# Fitting a nanobody to a DUF2442 protein

The nanobody in this study covered a surface of strands and connecting loops on a DUF2442 domain-containing protein from Alteromonadales. Charged, polar and aromatic side chains sat close together there.

Target sequence: MNKLSISEAANKHVTIDFNDYDNPKWSEAEKILEVELSFDRIGNQVAGIDEGIFPSFIKDDIKIDAGWDNWSGCYLLSTSKQGDELLKQLAVRLSK

Starting nanobody: QVQLQESGGGLVQAGGSLRLSCAASGRISSSYSVGWFRQAPGKEREFVAAVSWSGDTRYNADSVKGRFTISRDNAKNTVSLQMNSLKPEDTAVYYCAAAKGDTGSRRFINYWGQGTQVTVSS

Here is the predicted structure of the unmutated complex.
């Protein structure tokens, strides 16, 4: 089973690690946020060799940062209390 | 409370070497990884190298492979980055960083230094 890890980041908000570079739950998470929940993307993609930043997901006052690195695979990072609850619910849904 | 202070930056010709040092005030507990990030003008801060509390090292593979060496001296509470075969694209502000756990992911950096400028001329 492709694993997710949910934890608290240094900004004291919820973050989800997708752990493997090719975890199929990442594409599922992107579709839920963009298509089902109607989040927009904001910011530029920054691509490095061993890490990168994806455009953030934004809707109303909720901003979810996104990226990847060699420690985490792809990741989502909340920046608000509302984002924390969203990511908790998303993680539960993705684990079904 | 931990404060990190970098030293050793400066101007060097391509092909040259520099050694950066990061001194930590306070206790960096055995649960912290310490490493280096760098930021060139107009670019995002990027990972360079890290060393865990147990001594495991990690590097940004393509940008620094074989040229940079990170080391940790727990007695002196310092971490150093030896940079050899420097290239103009290594020009950046280099930041010391500390994260709880065995991670170099920027999301978990608890402490950042003030930065030291490294400039590599062609």
């Amino acid at each position: 089973m492709n694993k997710l890890s949910i934890s608290e980041a240094a900004n004291k908000h919820v973050t989800i690690d997708f752990n493997d570079y090719d975890n199929p739950k990442w594409s599922e998470a992107e579709k839920i946020l963009e298509v089902e929940l109607s989040f927009d993307r904001i910011g530029n993609q920054v691509a490095g060799i061993d890490e990168g930043i994806f455009p953030s997901f934004i809707k109303d006052d909720i901003k979810i940062d996104a990226g990847w690195d060699n420690w985490s695979g792809c990741y989502l990072l909340s920046t608000s209390k509302q984002g924390d609850e969203l990511l908790k619910q998303l993680a539960v849904r993705l684990s079904k | 409370q931990v404060q990190l202070q970098e030293s050793g930056g400066g101007l060097v010709q391509a092909g040259g070497s520099l050694r950066l040092s990061c001194a930590a005030s306070g206790r960096i507990s055995s649960s912290y990884s310490v490493g280096w990030f760098r930021q060139a003008p107009g670019k995002e801060r990027e990972f360079v190298a890290a060393v865990s509390w147990s001594g495991d090292t990690r590097y940004n593979a393509d940008s620094v492979k074989g040229r940079f060496t990170i080391s940790r001296d727990n007695a002196k509470n310092t971490v150093s980055l030896q940079m050899n075969s420097l290239k103009p694209e290594d020009t950046a502000v280099y930041y010391c960083a500390a994260a709880k756990g065995d991670t170099g992911s920027r999301r978990f950096i608890n402490y950042w230094g003030q930065g030291t400028q490294v400039t590599v001329s062609s």

All structures and effects on binding were computed rather than measured, and the predictions may be mistaken. Numbering is sequential along each chain, not by an antibody scheme. Mutations are always in the nanobody, and target residues are labelled as such.

At the start, R107 in CDR3 formed a salt bridge with target D17, hydrogen-bonded to target A10, T15 and S72, and lay against target Y75 and L77. Beside it, R106 paired with target E51, and F108 rested on target A9 and T15. Framework F47 and CDR2's R58 met target W71. Each design was built on the current lead, initially this nanobody, and compared with it.

## Design 1

With R to T at position 58, D to N at 102, R to K at 107 and F to I at 108, predicted affinity fell sharply. No reliable pose emerged. Lysine keeps arginine's charge but lacks its flat, multi-donor guanidinium group, so the network around position 107 may have suffered.

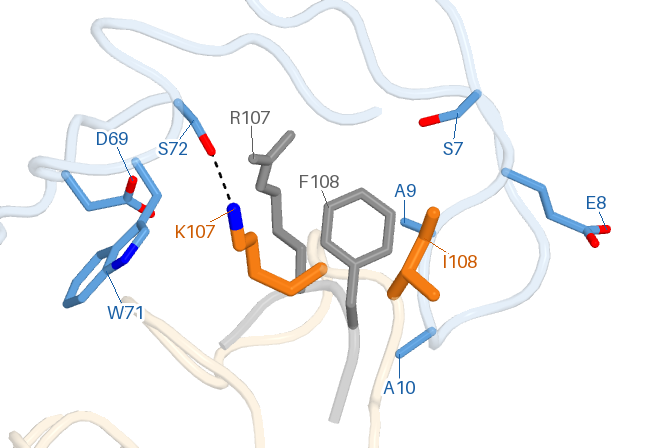
R to K at 107 and F to I at 108 near target A9, A10 and S72, with old side chains gray, new ones orange and target residues blue. These views use one predicted model apiece and draw its polar contacts as dashes; a bond that most other predictions lack is treated as absent in the text.

## Design 2

Mutating R to K at position 58 and Y to F at 59, both in CDR2, came out ahead in the prediction. K58 gave up arginine's contact with target W71. Meanwhile F59 settled against that tryptophan, whereas tyrosine had only grazed target D50. A nonpolar ring plausibly suited the indole, though neither mutation was tested alone. This became the current lead.

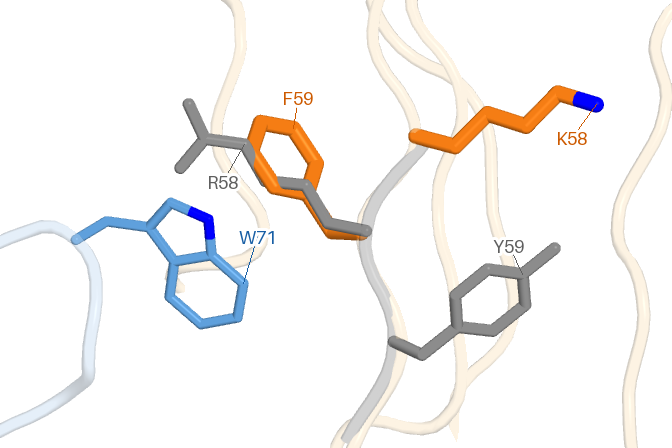
Y to F at 59 and R to K at 58 beside target W71, with the old binder overlaid on the new pose.

## Design 3

The CDR3 pair T to S at position 103 and I to F at 109 was computed to be strongly unfavorable. The complex could not be placed with confidence. The old residues had only brushed target W71 and A10, respectively, so their contacts did not explain the result.

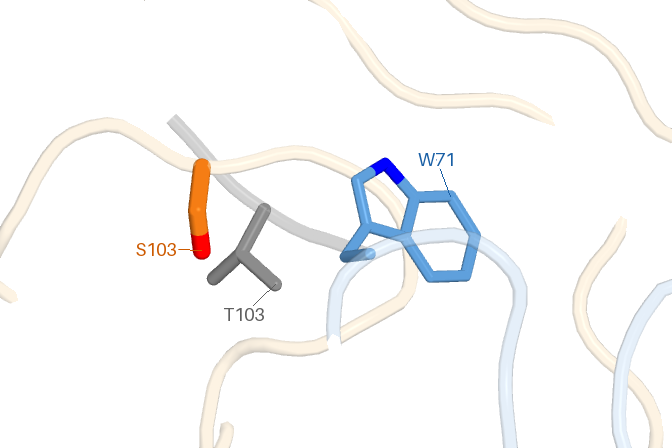
T to S at 103 near target W71, overlaid on the earlier pose.

## Design 4

Predicted affinity decreased with K to T at position 58, F to Y at 59, G to P at 104 and N to K at 110. Both Y59 and P104 lay against target W71, but framework D62 lost a backbone hydrogen bond to target D50. Replacing flexible glycine with proline may also have strained CDR3.

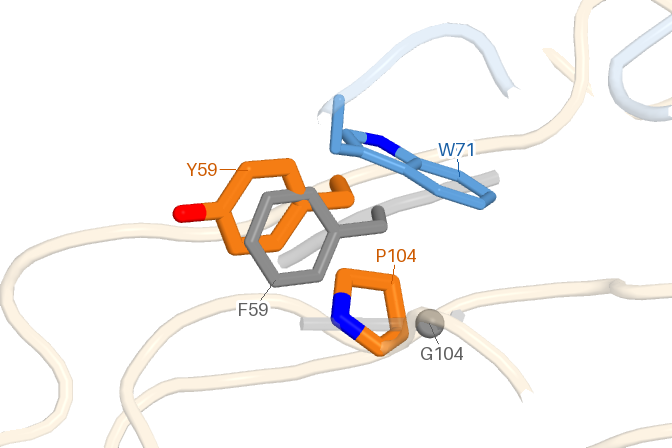
F to Y at 59 and G to P at 104 beside target W71.

## Design 5

Combining F to L at position 59, D to S at 102, F to L at 108 and I to Y at 109 left predicted affinity about level. The leucines covered less: L59 only skimmed target W71, and L108 kept target A9 but lost T15. The backbone hydrogen bonds of F47 and D62 also disappeared. New links from S105 to target S72 and from R107 to target D69 may have compensated.

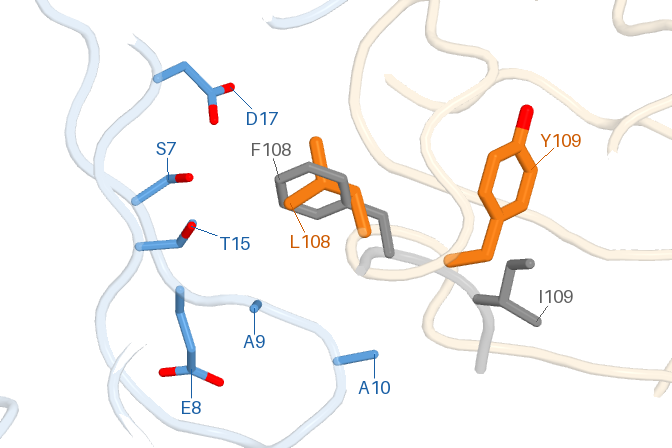
F to L at 108 and I to Y at 109 near target A9, A10 and T15.

## Design 6

A design carrying D to E at position 102, R to Y at 106, F to Y at 108 and N to G at 110 scored far below the current lead. It had no dependable pose. Tyrosine could not reproduce R106's salt bridge with target E51, but any of the four mutations might have contributed.

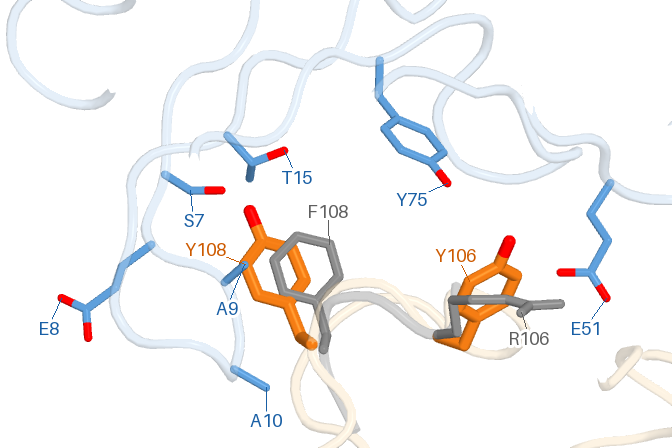
F to Y at 108 and R to Y at 106 near target A9, T15 and E51, overlaid on the earlier pose.

## Design 7

After T to I at position 103, R to K at 106, R to F at 107 and F to L at 108, predicted affinity dropped steeply. The pose was again uncertain. Phenylalanine at 107 could offer neither a charge for target D17 nor side-chain hydrogen bonds, a likely cost.

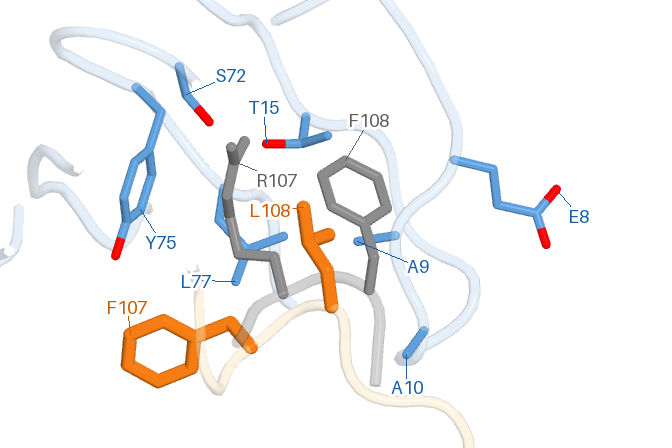
R to F at 107 and F to L at 108 near target T15, Y75 and L77, overlaid on the earlier pose.

## Design 8

Pairing T to S at position 103 with N to Q at 110 came out behind in the prediction. S103 moved closer against target W71, and the longer Q110 brushed target K12 as well as A10. These small additions gave no clear reason for the decline.

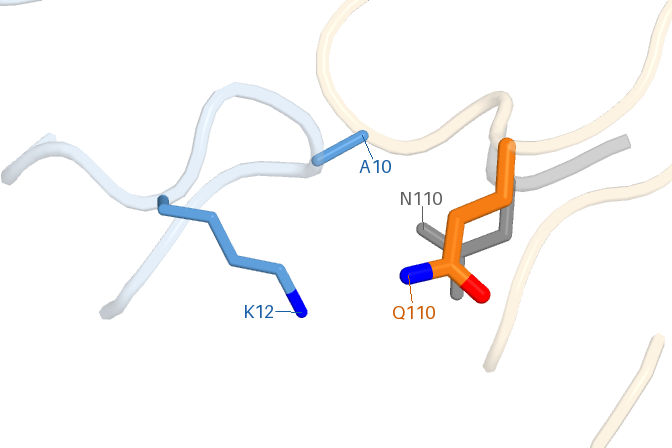
N to Q at 110 near target A10 and K12.

## Design 9

Together, F to M at position 59, T to A at 103, R to N at 106 and R to L at 107 were computed to be highly unfavorable. No trustworthy pose was found. Removing both arginines probably left target E51 and D17 without their positive partners.

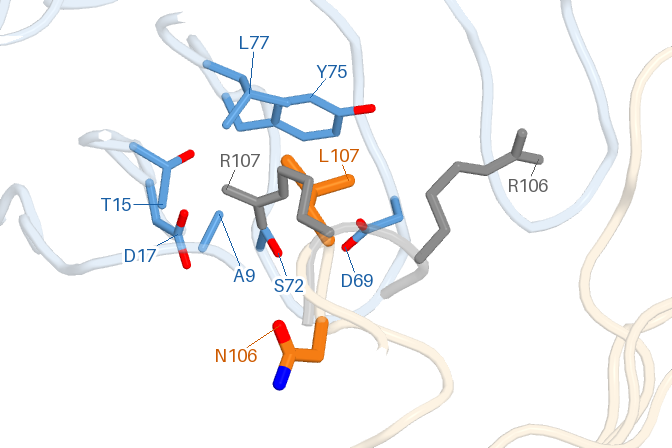
R to L at 107 and R to N at 106 near target D17, D69 and Y75, overlaid on the earlier pose.

## Design 10

With G to F at position 104 and R to K at 106, predicted affinity hardly moved. F104 lay against target W71, which glycine had scarcely reached, but F59 lost its own contact there. K106 no longer formed a salt bridge with target E51. Gains and losses may have cancelled.

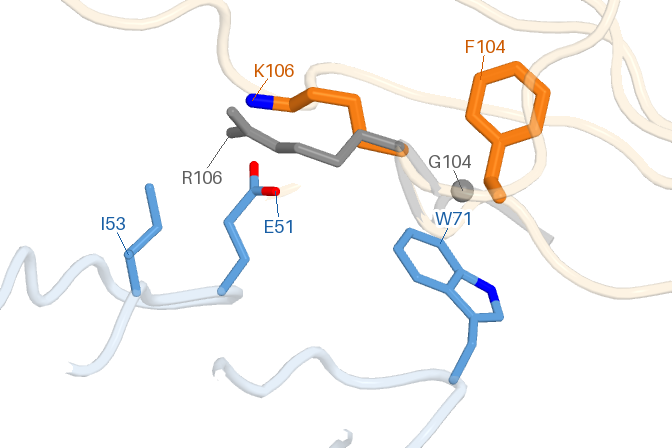
R to K at 106 and G to F at 104 near target E51, I53 and W71.

## Design 11

Predicted affinity rose with T to S at position 103, G to F at 104, I to F at 109 and N to Q at 110. This time F104 and F59 both met target W71. F59 also reached target D50, while D62 was no longer close to that like charge. S103, F109 and Q110 made only light contacts.

Each mutation had already appeared in a design that failed to advance, so the benefit apparently depended on the combination. All four were carried forward in the new lead.

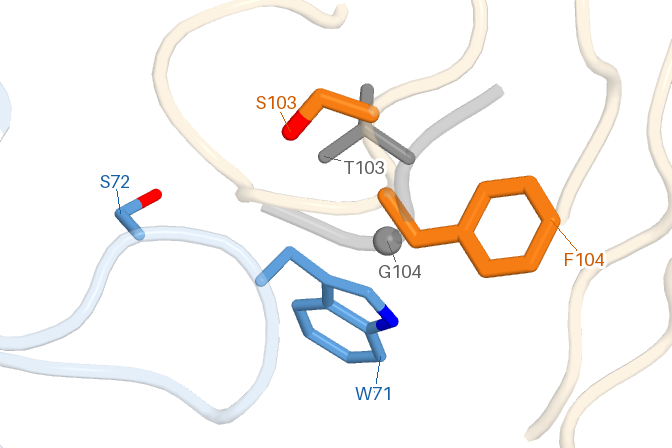
T to S at 103 and G to F at 104 beside target W71 and S72.

## Design 12

Changing S to T at position 103 and F to Y at 104 scored below the current lead. Y104 still rested on target W71, but T103 lost serine's light touches on target W71 and S72. D62 again approached target D50, suggesting some repulsion between the two acids.

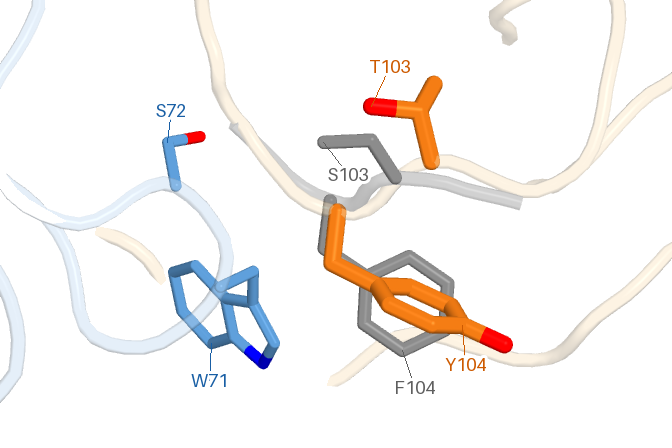
F to Y at 104 and S to T at 103 beside target W71 and S72.

## Design 13

The mutations S to D at position 30, F to Y at 59, F to Y at 108 and F to I at 109 lowered predicted affinity. Y108 added a hydrogen bond to target S7, but Y59 lost the contact with target D50, and D62 drew near that acid. D30, in CDR1, had no consistent partner.

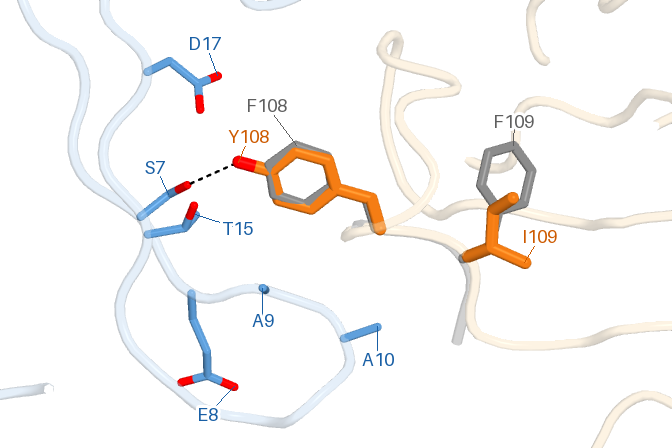
F to Y at 108 and F to I at 109 near target S7, A9, A10 and T15.

## Design 14

With K to R at position 100 and F to L at 104, predicted affinity decreased greatly. Neither residue at 100 held a target contact, and L104 still lay on target W71. However, the backbone hydrogen bonds from F47 to target E51 and from D62 to target D50 vanished, perhaps because the nanobody sat differently.

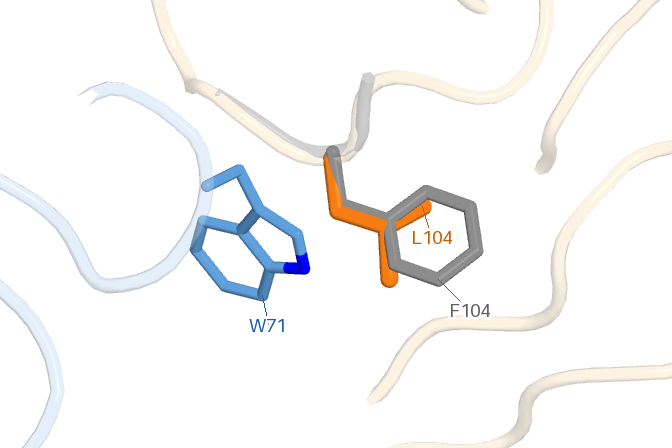
F to L at 104 beside target W71.

## Design 15

Introducing S to N at position 103, S to P at 105, R to W at 107 and F to I at 109 came out far behind in the prediction. The pose could not be resolved. Proline has no donor to replace S105's hydrogen bond to target D69, and tryptophan cannot form R107's salt bridge, so two polar anchors were probably lost.

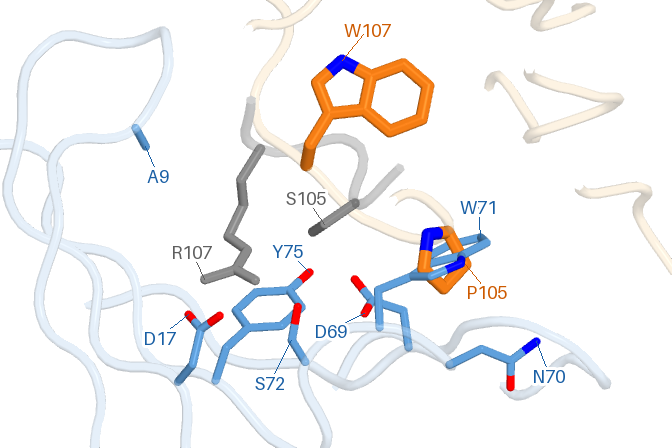
R to W at 107 and S to P at 105 near target D17, D69 and Y75, overlaid on the earlier pose.

## Design 16

F to Y at position 59 with F to L at 104 scored well below the current lead. Y59 gained hydrogen bonds to target D50 and N70, and both residues still met target W71, so contacts alone did not explain the large loss. Design 14 shared L104, hinting that leucine matched the flat indole less well than phenylalanine did.

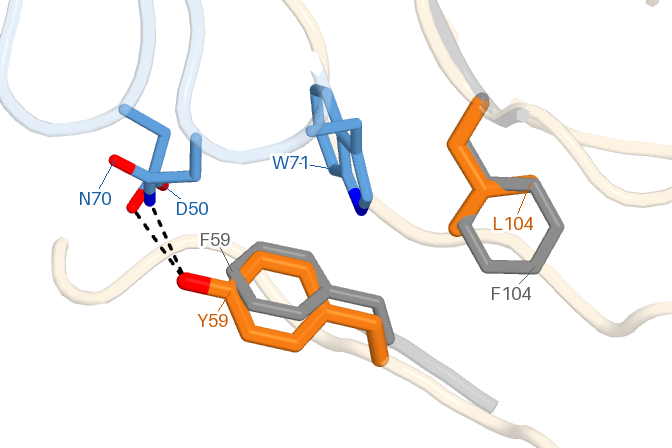
F to Y at 59 and F to L at 104 near target D50, N70 and W71.

## Design 17

Predicted affinity increased with S to D at position 30 and R to K at 106, and both were kept in the new lead. Neither new residue held a target contact, and the salt bridge with target E51 was gone. Framework E44 came to rest on target I53, while F59 left target D50. The contacts did not explain the gain, but that salt bridge appeared dispensable.

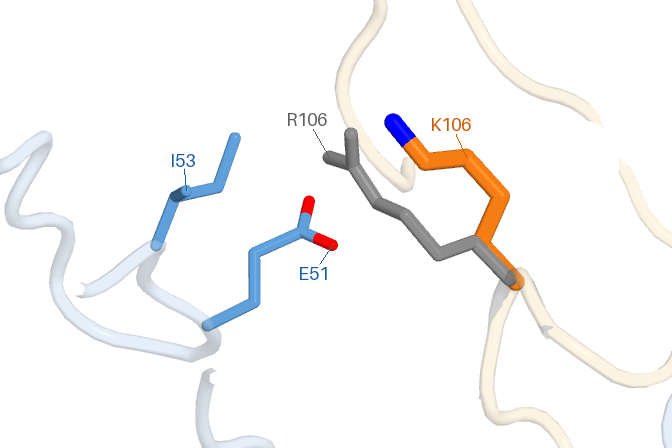
R to K at 106 near target E51 and I53.

## Design 18

The combination of T to S at position 57, F to Y at 59, G to S at 101 and F to I at 109 was computed to be unfavorable. Y59 lost hold of target W71, and D62 moved close to target D50, either of which may have hurt. Positions 57 and 101 stayed out of contact, and 109 still only grazed target A10.

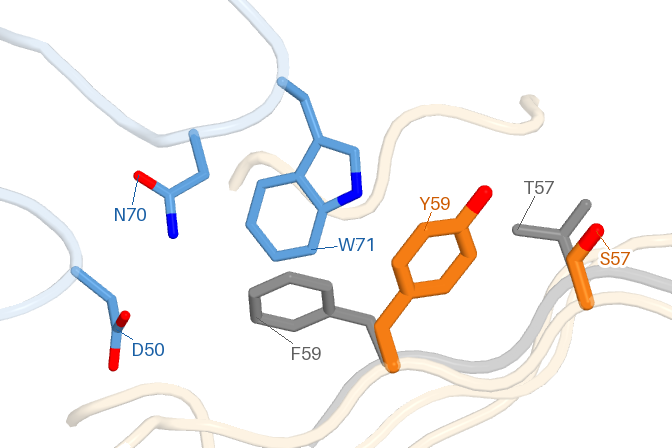
F to Y at 59 and T to S at 57 near target D50, N70 and W71.

## The final design

Design 17 was the best overall, scoring far above the start with a confidently predicted interface. It carried D30, K58, F59, S103, F104, K106, F109 and Q110.

Final sequence: QVQLQESGGGLVQAGGSLRLSCAASGRISDSYSVGWFRQAPGKEREFVAAVSWSGDTKFNADSVKGRFTISRDNAKNTVSLQMNSLKPEDTAVYYCAAAKGDSFSKRFFQYWGQGTQVTVSS

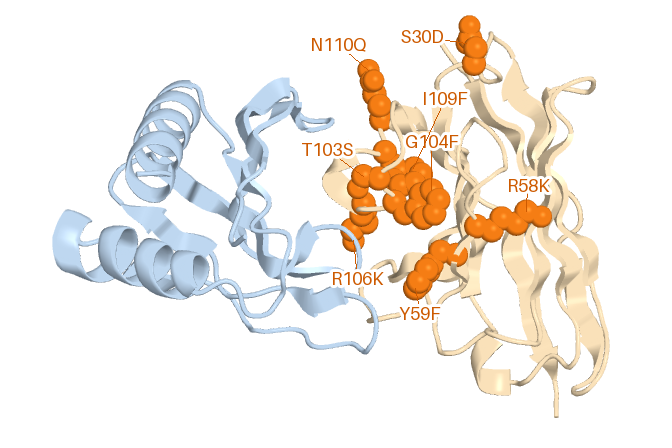
The final complex, with the target pale blue, the nanobody pale orange and side chains that differ from the start as orange spheres.

## What this target wants

The predictions favored arginine at 107, where one residue could pair with target D17, hydrogen-bond to target A10, T15 and S72, and lie against target Y75 and L77. Every design that replaced it lost a reliable pose, although all carried other mutations. Alongside it, the best designs kept a small polar S105 for target D69 and a nonpolar F108 for target A9 and T15.

Around target W71, the predictions favored phenylalanines at 47, 59 and 104. The framework completed the interface, with E44 against target V46 and I53, D62 against target I49, and backbone hydrogen bonds from F47 and D62 to target E51 and D50.

The predictions argued against leucine at 104, a return to tyrosine at 59, and bringing the charge of D62 near target D50. Extra hydrogen bonds did not guarantee higher predicted affinity. Because mutations always came in groups, these preferences remain inferences, best tested in combination.